# A Nanobody Against a Polymerase Nucleotidyl Transferase Domain

A phenylalanine projects from a helix of the target, a polymerase nucleotidyl transferase domain-containing protein from Bacteria candidate phyla. With a neighbouring leucine it forms a hydrophobic patch, near a strand and two aspartates. This site was the subject of a nanobody design run in which a script chose mutations and applied them to the best design so far, called the baseline. All structures and binding effects described here were computed, and only experiment could confirm them.

Target sequence: MKTIFENKKQLEEFCEDNDISYLGLFGSYARGEEKKKSDIDILVDFNKTKSLFEIADTQIFLEKSTGKPVDLVLKDCVKPELKPYIQKDLITLYEKR

Starting nanobody: QVQLQESGGGLVQAGGSLRLSCAASGQTFGILVMGWFRQAPGKEREFVALIYLSDGSTYYADSVQGRFTISRDNAETTVYLQMNSLKPEDTAVYYCAAVRNDSPGGLRLTIYWGQGTQVTVSS

Computed backbone of the complex, before any changes:
Amino acid sequence: MKTIFENKKQLEEFCEDNDISYLGLFGSYARGEEKKKSDIDILVDFNKTKSLFEIADTQIFLEKSTGKPVDLVLKDCVKPELKPYIQKDLITLYEKR
Amino acid sequence: QVQLQESGGGLVQAGGSLRLSCAASGQTFGILVMGWFRQAPGKEREFVALIYLSDGSTYYADSVQGRFTISRDNAETTVYLQMNSLKPEDTAVYYCAAVRNDSPGGLRLTIYWGQGTQVTVSS
């Protein structure tokens, strides 16, 4: 069974270089229910204000690293009623102390 | 799909001004932000300015702050870059770019690029 990120050091360096404070996996991949064409659902938090261009670059890096489509969800933009739904499945991929 | 068409580039003397335009067409309803990037020969493409279409908020690279102004036409998806007090180091190909959200229920961002317009500032 493949891990979603084969190069953990590359992921950590990318997160540090791009002001990412948190990355988490949720949805079907977190539950082990994914199909071959399933998108990967990623929760992201930044420790600096980022433009939408910079956020799109993050999505591109994650898609190249996993070889699969990525649906990015910004922690600050999650509707309150959806937070428990996401947190139930959430698996931490990266967290800055 | 979104198509971006730049115009307004050219040759200008140092200290002069130019105004670039970028018209977006196609599936423009999902565009969240538009902006300008530039690339000089042998250098990496760099951010210049952006404007969010929802509230008109603008942001600029430090190197152009106070000299360049980005704006938009509310009636059409067109953005402008007013470049004043031009310097030789502003010489580059200028690219319009847009970010569109392609997911109705989530966030799946796509970056669209124009073909570029040359700006040359002579000393």

Residues are numbered sequentially along each chain, without an antibody numbering scheme.

In the starting model, the target's Phe53 was surrounded by the binder's Val33, Phe37, Leu50, Ala97, Val99 and Ile111. The target's Leu52 met the binder's Leu32, Val33, Val99 and Tyr52, the last also hydrogen-bonding to its backbone. In CDR3, Leu107 made a main-chain hydrogen bond with target Leu72, Arg108 formed salt bridges with target Asp39 and Asp71, and Leu109 lay against the helix.

## Tyr52Asp + Ala97Val + Ile111Arg

This variant, with one mutation in CDR2 and two in CDR3, ranked worse than the starting design. Tyr52 had held target Leu52, Ala97 had touched Phe53, and Ile111 had covered Phe53, Ala56 and Ile60. No reliable pose emerged for the variant. Placing two charges against a hydrophobic surface may have been costly, but the mutations could not be judged separately.

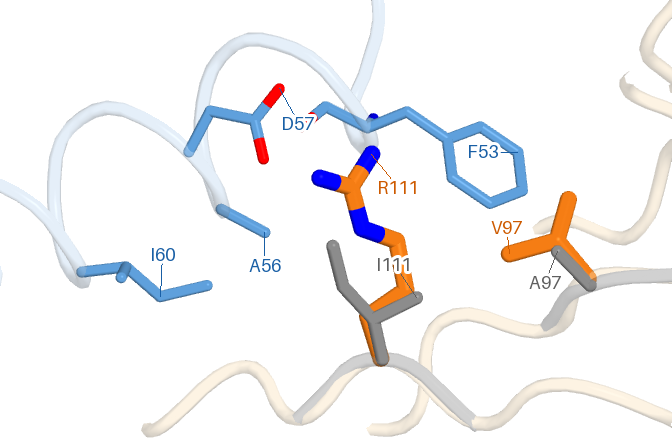
Ile111Arg and Ala97Val, laid onto the earlier pose near target Phe53, Ala56, Asp57 and Ile60, with old side chains gray, new ones orange and target residues blue. Only one of the repeated predictions is pictured each time, with dashes for its possible hydrogen bonds; the text counts only contacts that most of the models share.

## Val33Phe

With Val33Phe in CDR1, predicted binding was reduced. The compact valine had touched both Leu52 and Phe53 of the target, whereas the phenylalanine variant could not be placed with confidence. A ring was probably too bulky for a position already close against both side chains.

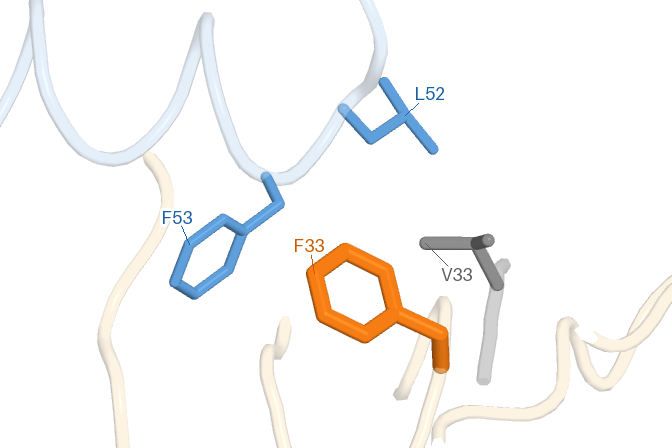
Val33Phe beside target Leu52 and Phe53.

## Gly105Ile

Gly105Ile, in CDR3, outperformed the baseline in silico and was carried forward. Neither the glycine nor the isoleucine kept a steady contact with the target, so the contacts did not explain the gain. A branched residue allows fewer backbone conformations than glycine and may have restrained the loop.

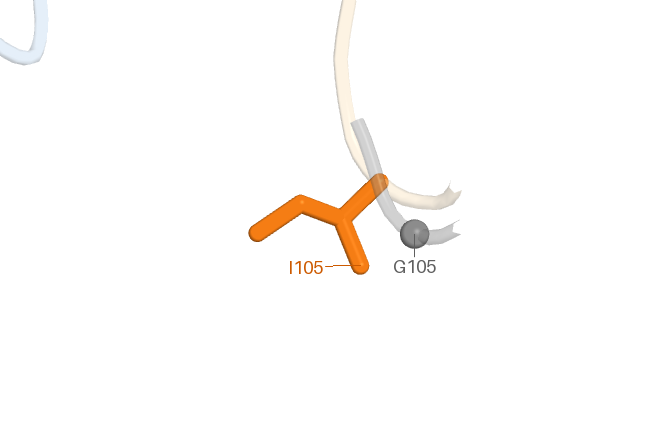
Gly105Ile, with no target residue near enough to be drawn.

## Leu107Glu

The calculation disfavored Leu107Glu. In the new baseline, this CDR3 leucine only grazed target Gln59, Asp71 and Leu72, yet its replacement left the complex without a dependable pose. A carboxylate was plausibly ill suited to a region that combines aliphatic side chains with the acidic Asp71.

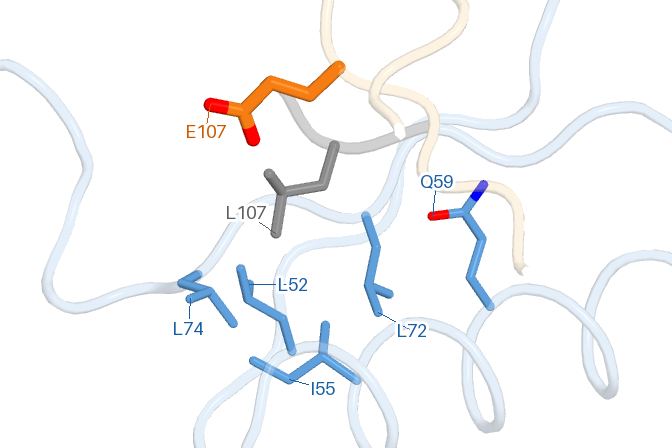
Leu107Glu near target Leu52, Ile55, Gln59, Leu72 and Leu74.

## Leu107Pro

Leu107Pro was inferior by the score. The leucine's light contacts again gave way to an uncertain placement. Proline lacks an amide hydrogen and constrains the backbone, either of which could hinder the main-chain pairing with target Leu72 seen in the starting model. It also lacks leucine's reach.

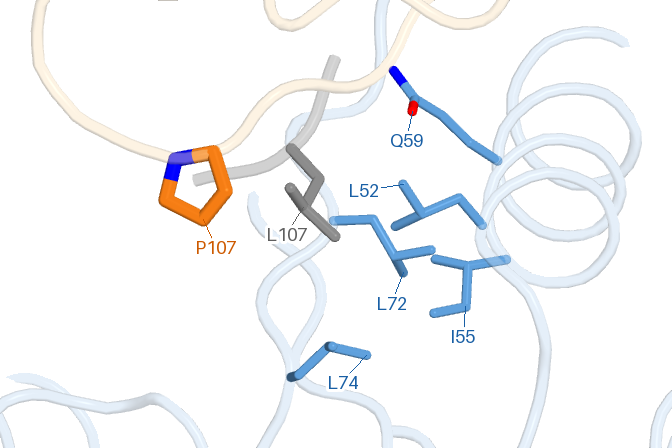
Leu107Pro with target Leu52, Ile55, Gln59, Leu72 and Leu74.

## Gly35Asp + Leu50Phe + Arg108Lys

This combination, spanning all three CDRs, ranked far worse. Gly35 had skimmed target Phe53, Leu50 had rested against it, and Arg108 had paired with Asp39 and Asp71. The variant had no well-defined pose. Added charge and bulk could have disturbed the pocket around Phe53, while lysine is less able than arginine to span two carboxylates. The share of each was unresolved.

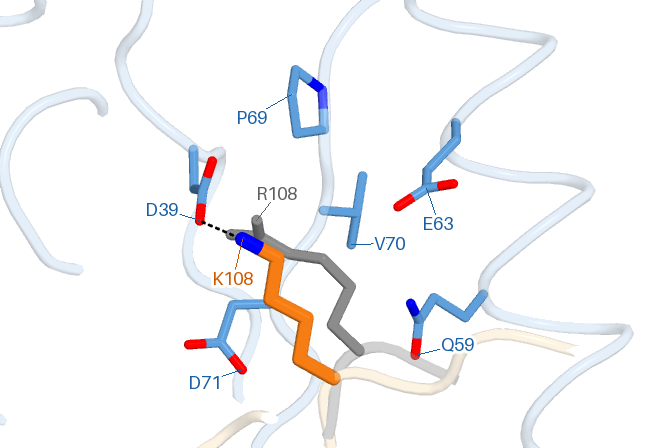
Arg108Lys near target Asp39, Gln59, Glu63, Pro69, Val70 and Asp71.

## Tyr52Arg

The Tyr52Arg variant underperformed in silico. The binder's tyrosine had both packed against target Leu52 and hydrogen-bonded to its backbone, and with arginine no convincing complex was modelled. Arginine can donate hydrogen bonds, but its flexible, charged side chain probably could not reproduce a rigid ring with a precisely placed hydroxyl.

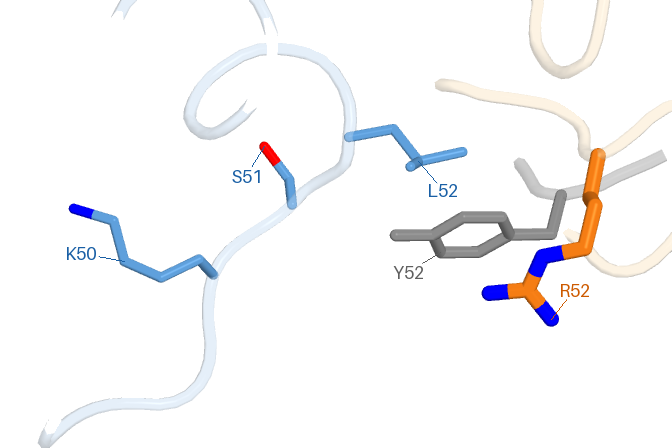
Tyr52Arg beside target Lys50, Ser51 and Leu52.

## Ala97Gln

Predicted binding was greatly reduced by Ala97Gln. The alanine's methyl group, at the base of CDR3, had been in direct contact with target Phe53, and the glutamine variant found no settled pose. A longer, polar side chain likely competed for the space that the target's ring occupied.

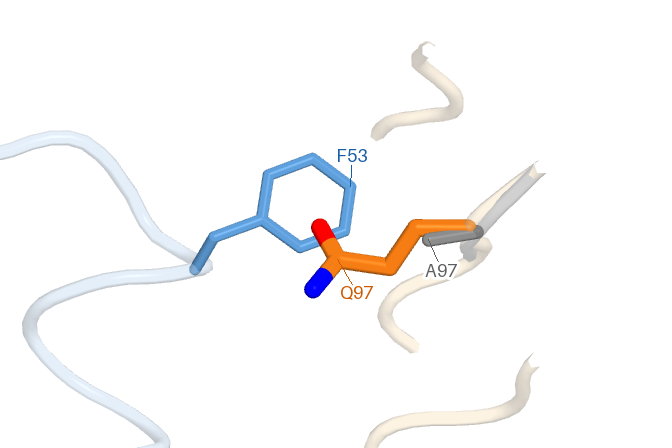
Ala97Gln, laid onto the earlier pose beside target Phe53.

## Phe29Ser + Gly30Ser + Leu32Glu

These three CDR1 mutations together ranked far better, and the variant became the baseline. Positions 29 and 30 made no steady target contact before or after. Glu32 lay against target Leu52 as the leucine had, presumably through its methylene groups. Elsewhere, the binder's Leu109 gained a contact with Leu52.

The more polar loop may have settled differently and let CDR3 sit closer. The contacts accounted for little of so large a gain, however, and no single mutation could be credited.

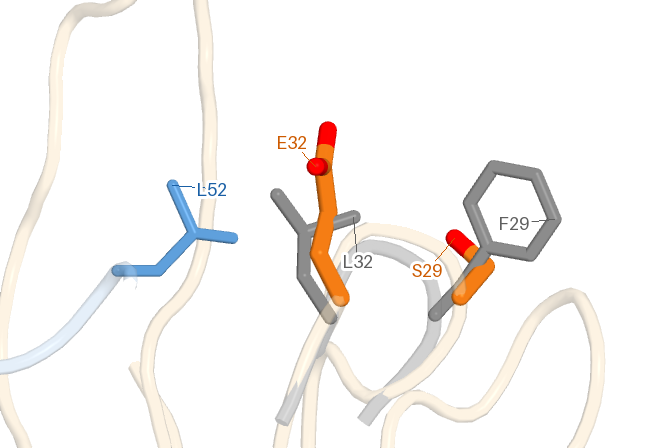
Leu32Glu and Phe29Ser, shown with target Leu52.

## Tyr52Phe

Tyr52Phe was strongly disfavored by the calculation. Removing only the hydroxyl eliminated the hydrogen bond to the backbone of target Leu52, and the remaining ring barely reached that residue. This suggested that the hydrogen bond also held the ring in position to pack.

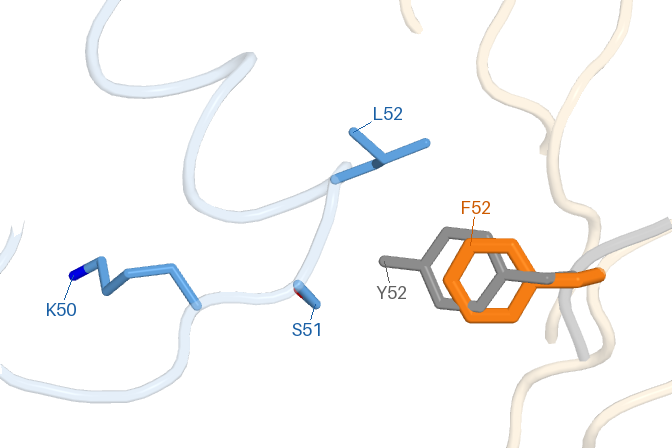
Tyr52Phe next to target Lys50, Ser51 and Leu52.

## Leu50Thr + Val99Gly + Leu107Gly

The variant bearing these mutations was far inferior by the score. Leu50 had contacted target Phe53, Val99 had touched Leu52 and Phe53, and Leu107 had packed on Leu74 while pairing with the backbone of Leu72. No trustworthy pose remained. All three mutations removed hydrophobic surface, and the glycines may also have loosened CDR3, though the effects were inseparable.

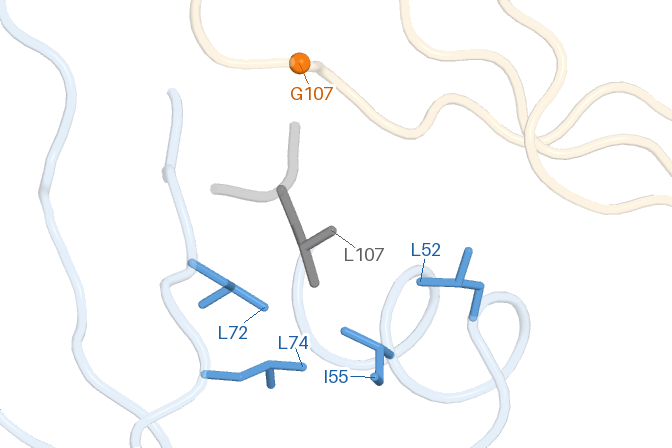
Leu107Gly, laid onto the earlier pose near target Leu52, Ile55, Leu72 and Leu74.

## Leu107Val

Despite its conservative chemistry, Leu107Val ranked far worse. The main-chain hydrogen bond with target Leu72 survived, but the shorter side chain packed on Leu72 instead of Leu74. Backbone pairing and hydrophobicity were apparently not enough without the length and shape of leucine.

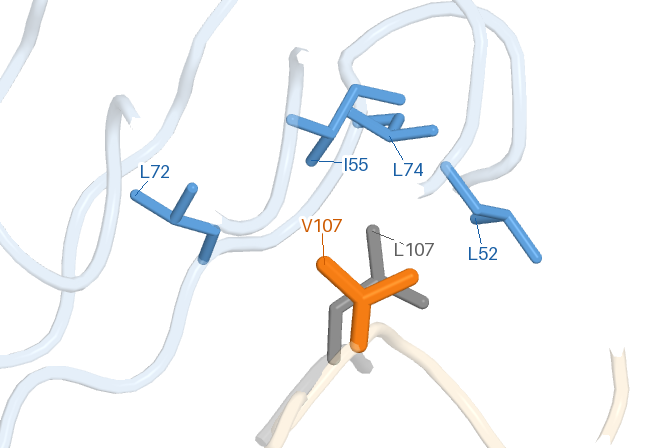
Leu107Val among target Leu52, Ile55, Leu72 and Leu74.

## Ile111Val

Ile111Val improved predicted binding and was retained. In the baseline, the CDR3 isoleucine had rested on target Ala56 and Ile60, while the valine contacted Phe53 instead. Losing a methylene group may have let the residue settle against the central ring, a contact that seemed to outweigh those farther along the helix.

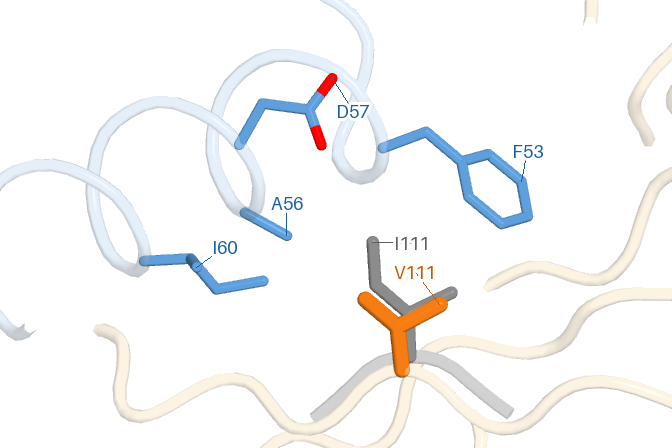
Ile111Val with target Phe53, Ala56, Asp57 and Ile60.

## Tyr52Trp

Tyr52Trp was disfavored relative to the new baseline. The indole still packed against target Leu52, but the hydrogen bond to that residue's backbone was lost. Tryptophan carries a donor of its own, though presumably in the wrong place. As with arginine and phenylalanine, only part of tyrosine's chemistry was supplied.

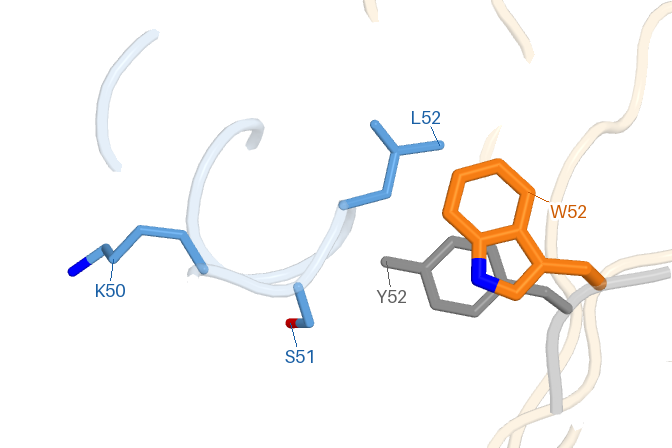
Tyr52Trp alongside target Lys50, Ser51 and Leu52.

## Tyr52Trp + Arg108Lys + Leu109Phe

Together, these mutations underperformed by a wide margin in silico. They altered the hydrogen-bonding Tyr52, the salt-bridging Arg108, and Leu109, which had packed on target Leu52, Ile55 and Ala56 and made a backbone hydrogen bond to Gln59. The variant could not be positioned reliably. Tyr52Trp alone had cost less, implying that one or both CDR3 mutations added to the loss.

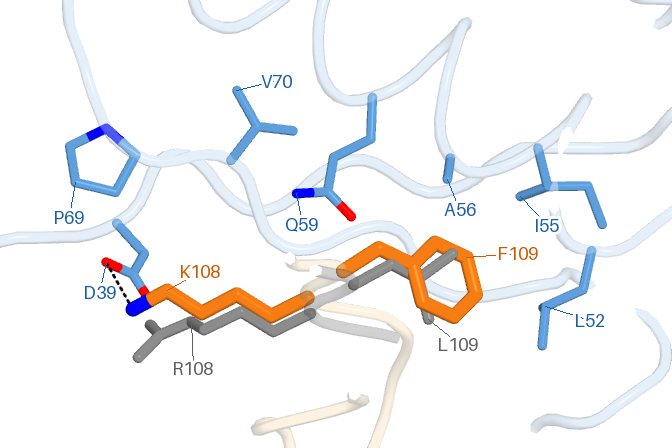
Leu109Phe and Arg108Lys near target Asp39, Leu52, Ile55, Ala56, Gln59, Pro69 and Val70.

## Ala98Met + Leu107Asn + Val111Leu

This set of CDR3 mutations ranked worse than the baseline. Met98, like the alanine, only brushed target Phe53, and Leu111 kept the Phe53 contact while adding Ile60. Asn107 preserved the main-chain pairing with Leu72, packed on that residue and gained hydrogen bonds to Asp71 and the Leu72 backbone. It gave up the leucine's packing on Leu52, Ile55 and Leu74, however. The new polar contacts may not have repaid that loss, although the other mutations could have contributed.

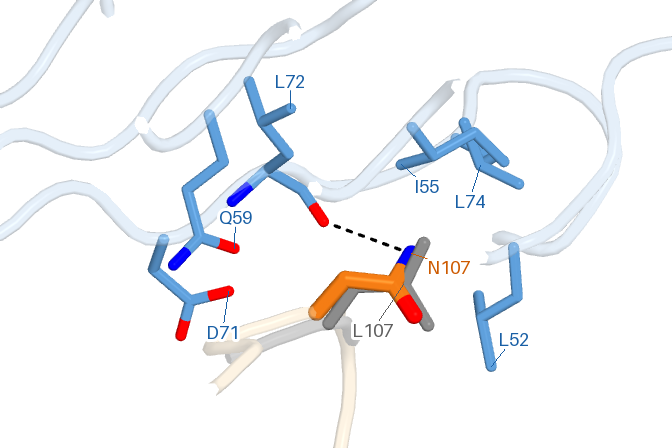
Leu107Asn near target Leu52, Ile55, Gln59, Asp71, Leu72 and Leu74.

## The resulting design

The best design overall was the Ile111Val variant, carrying Phe29Ser + Gly30Ser + Leu32Glu + Gly105Ile + Ile111Val. It ranked far better than the start, and its interface was predicted with moderate confidence. In this model Ile105 packed on target Leu82, a contact not seen when the mutation was introduced.

Final nanobody: QVQLQESGGGLVQAGGSLRLSCAASGQTSSIEVMGWFRQAPGKEREFVALIYLSDGSTYYADSVQGRFTISRDNAETTVYLQMNSLKPEDTAVYYCAAVRNDSPIGLRLTVYWGQGTQVTVSS

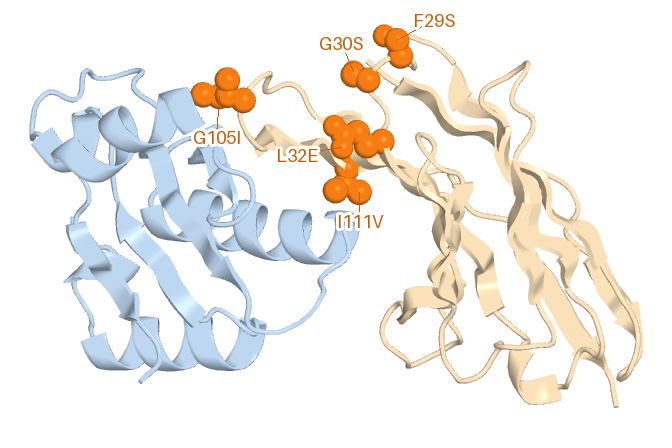
The whole final complex, with the target pale blue, the binder pale orange and side chains that differ from the start as orange spheres.

## What the target wants from a binder

The predictions favored a close-fitting hydrophobic pocket for target Phe53, built from the binder's Val33, Phe37, Leu50, Ala97, Val99 and Val111. Valine was preferred to isoleucine at 111, while a ring at 33 and a long polar side chain at 97 were disfavored.

At target Leu52, they favored tyrosine at binder position 52, supplying both packing and a hydrogen bond to the backbone. Along CDR3, they favored leucine at 107, which paired with target Leu72 and reached Leu52, Ile55 and Leu74. Arg108 against the two aspartates and Leu109 against the helix completed the interface, though both were tested only in combinations.

The calculations thus argued against crowding or charging the Phe53 pocket, replacing Tyr52, and making position 107 shorter or polar. They left room for change at the periphery, where a more polar CDR1 and an isoleucine at 105 improved predicted binding for reasons the contacts left largely open.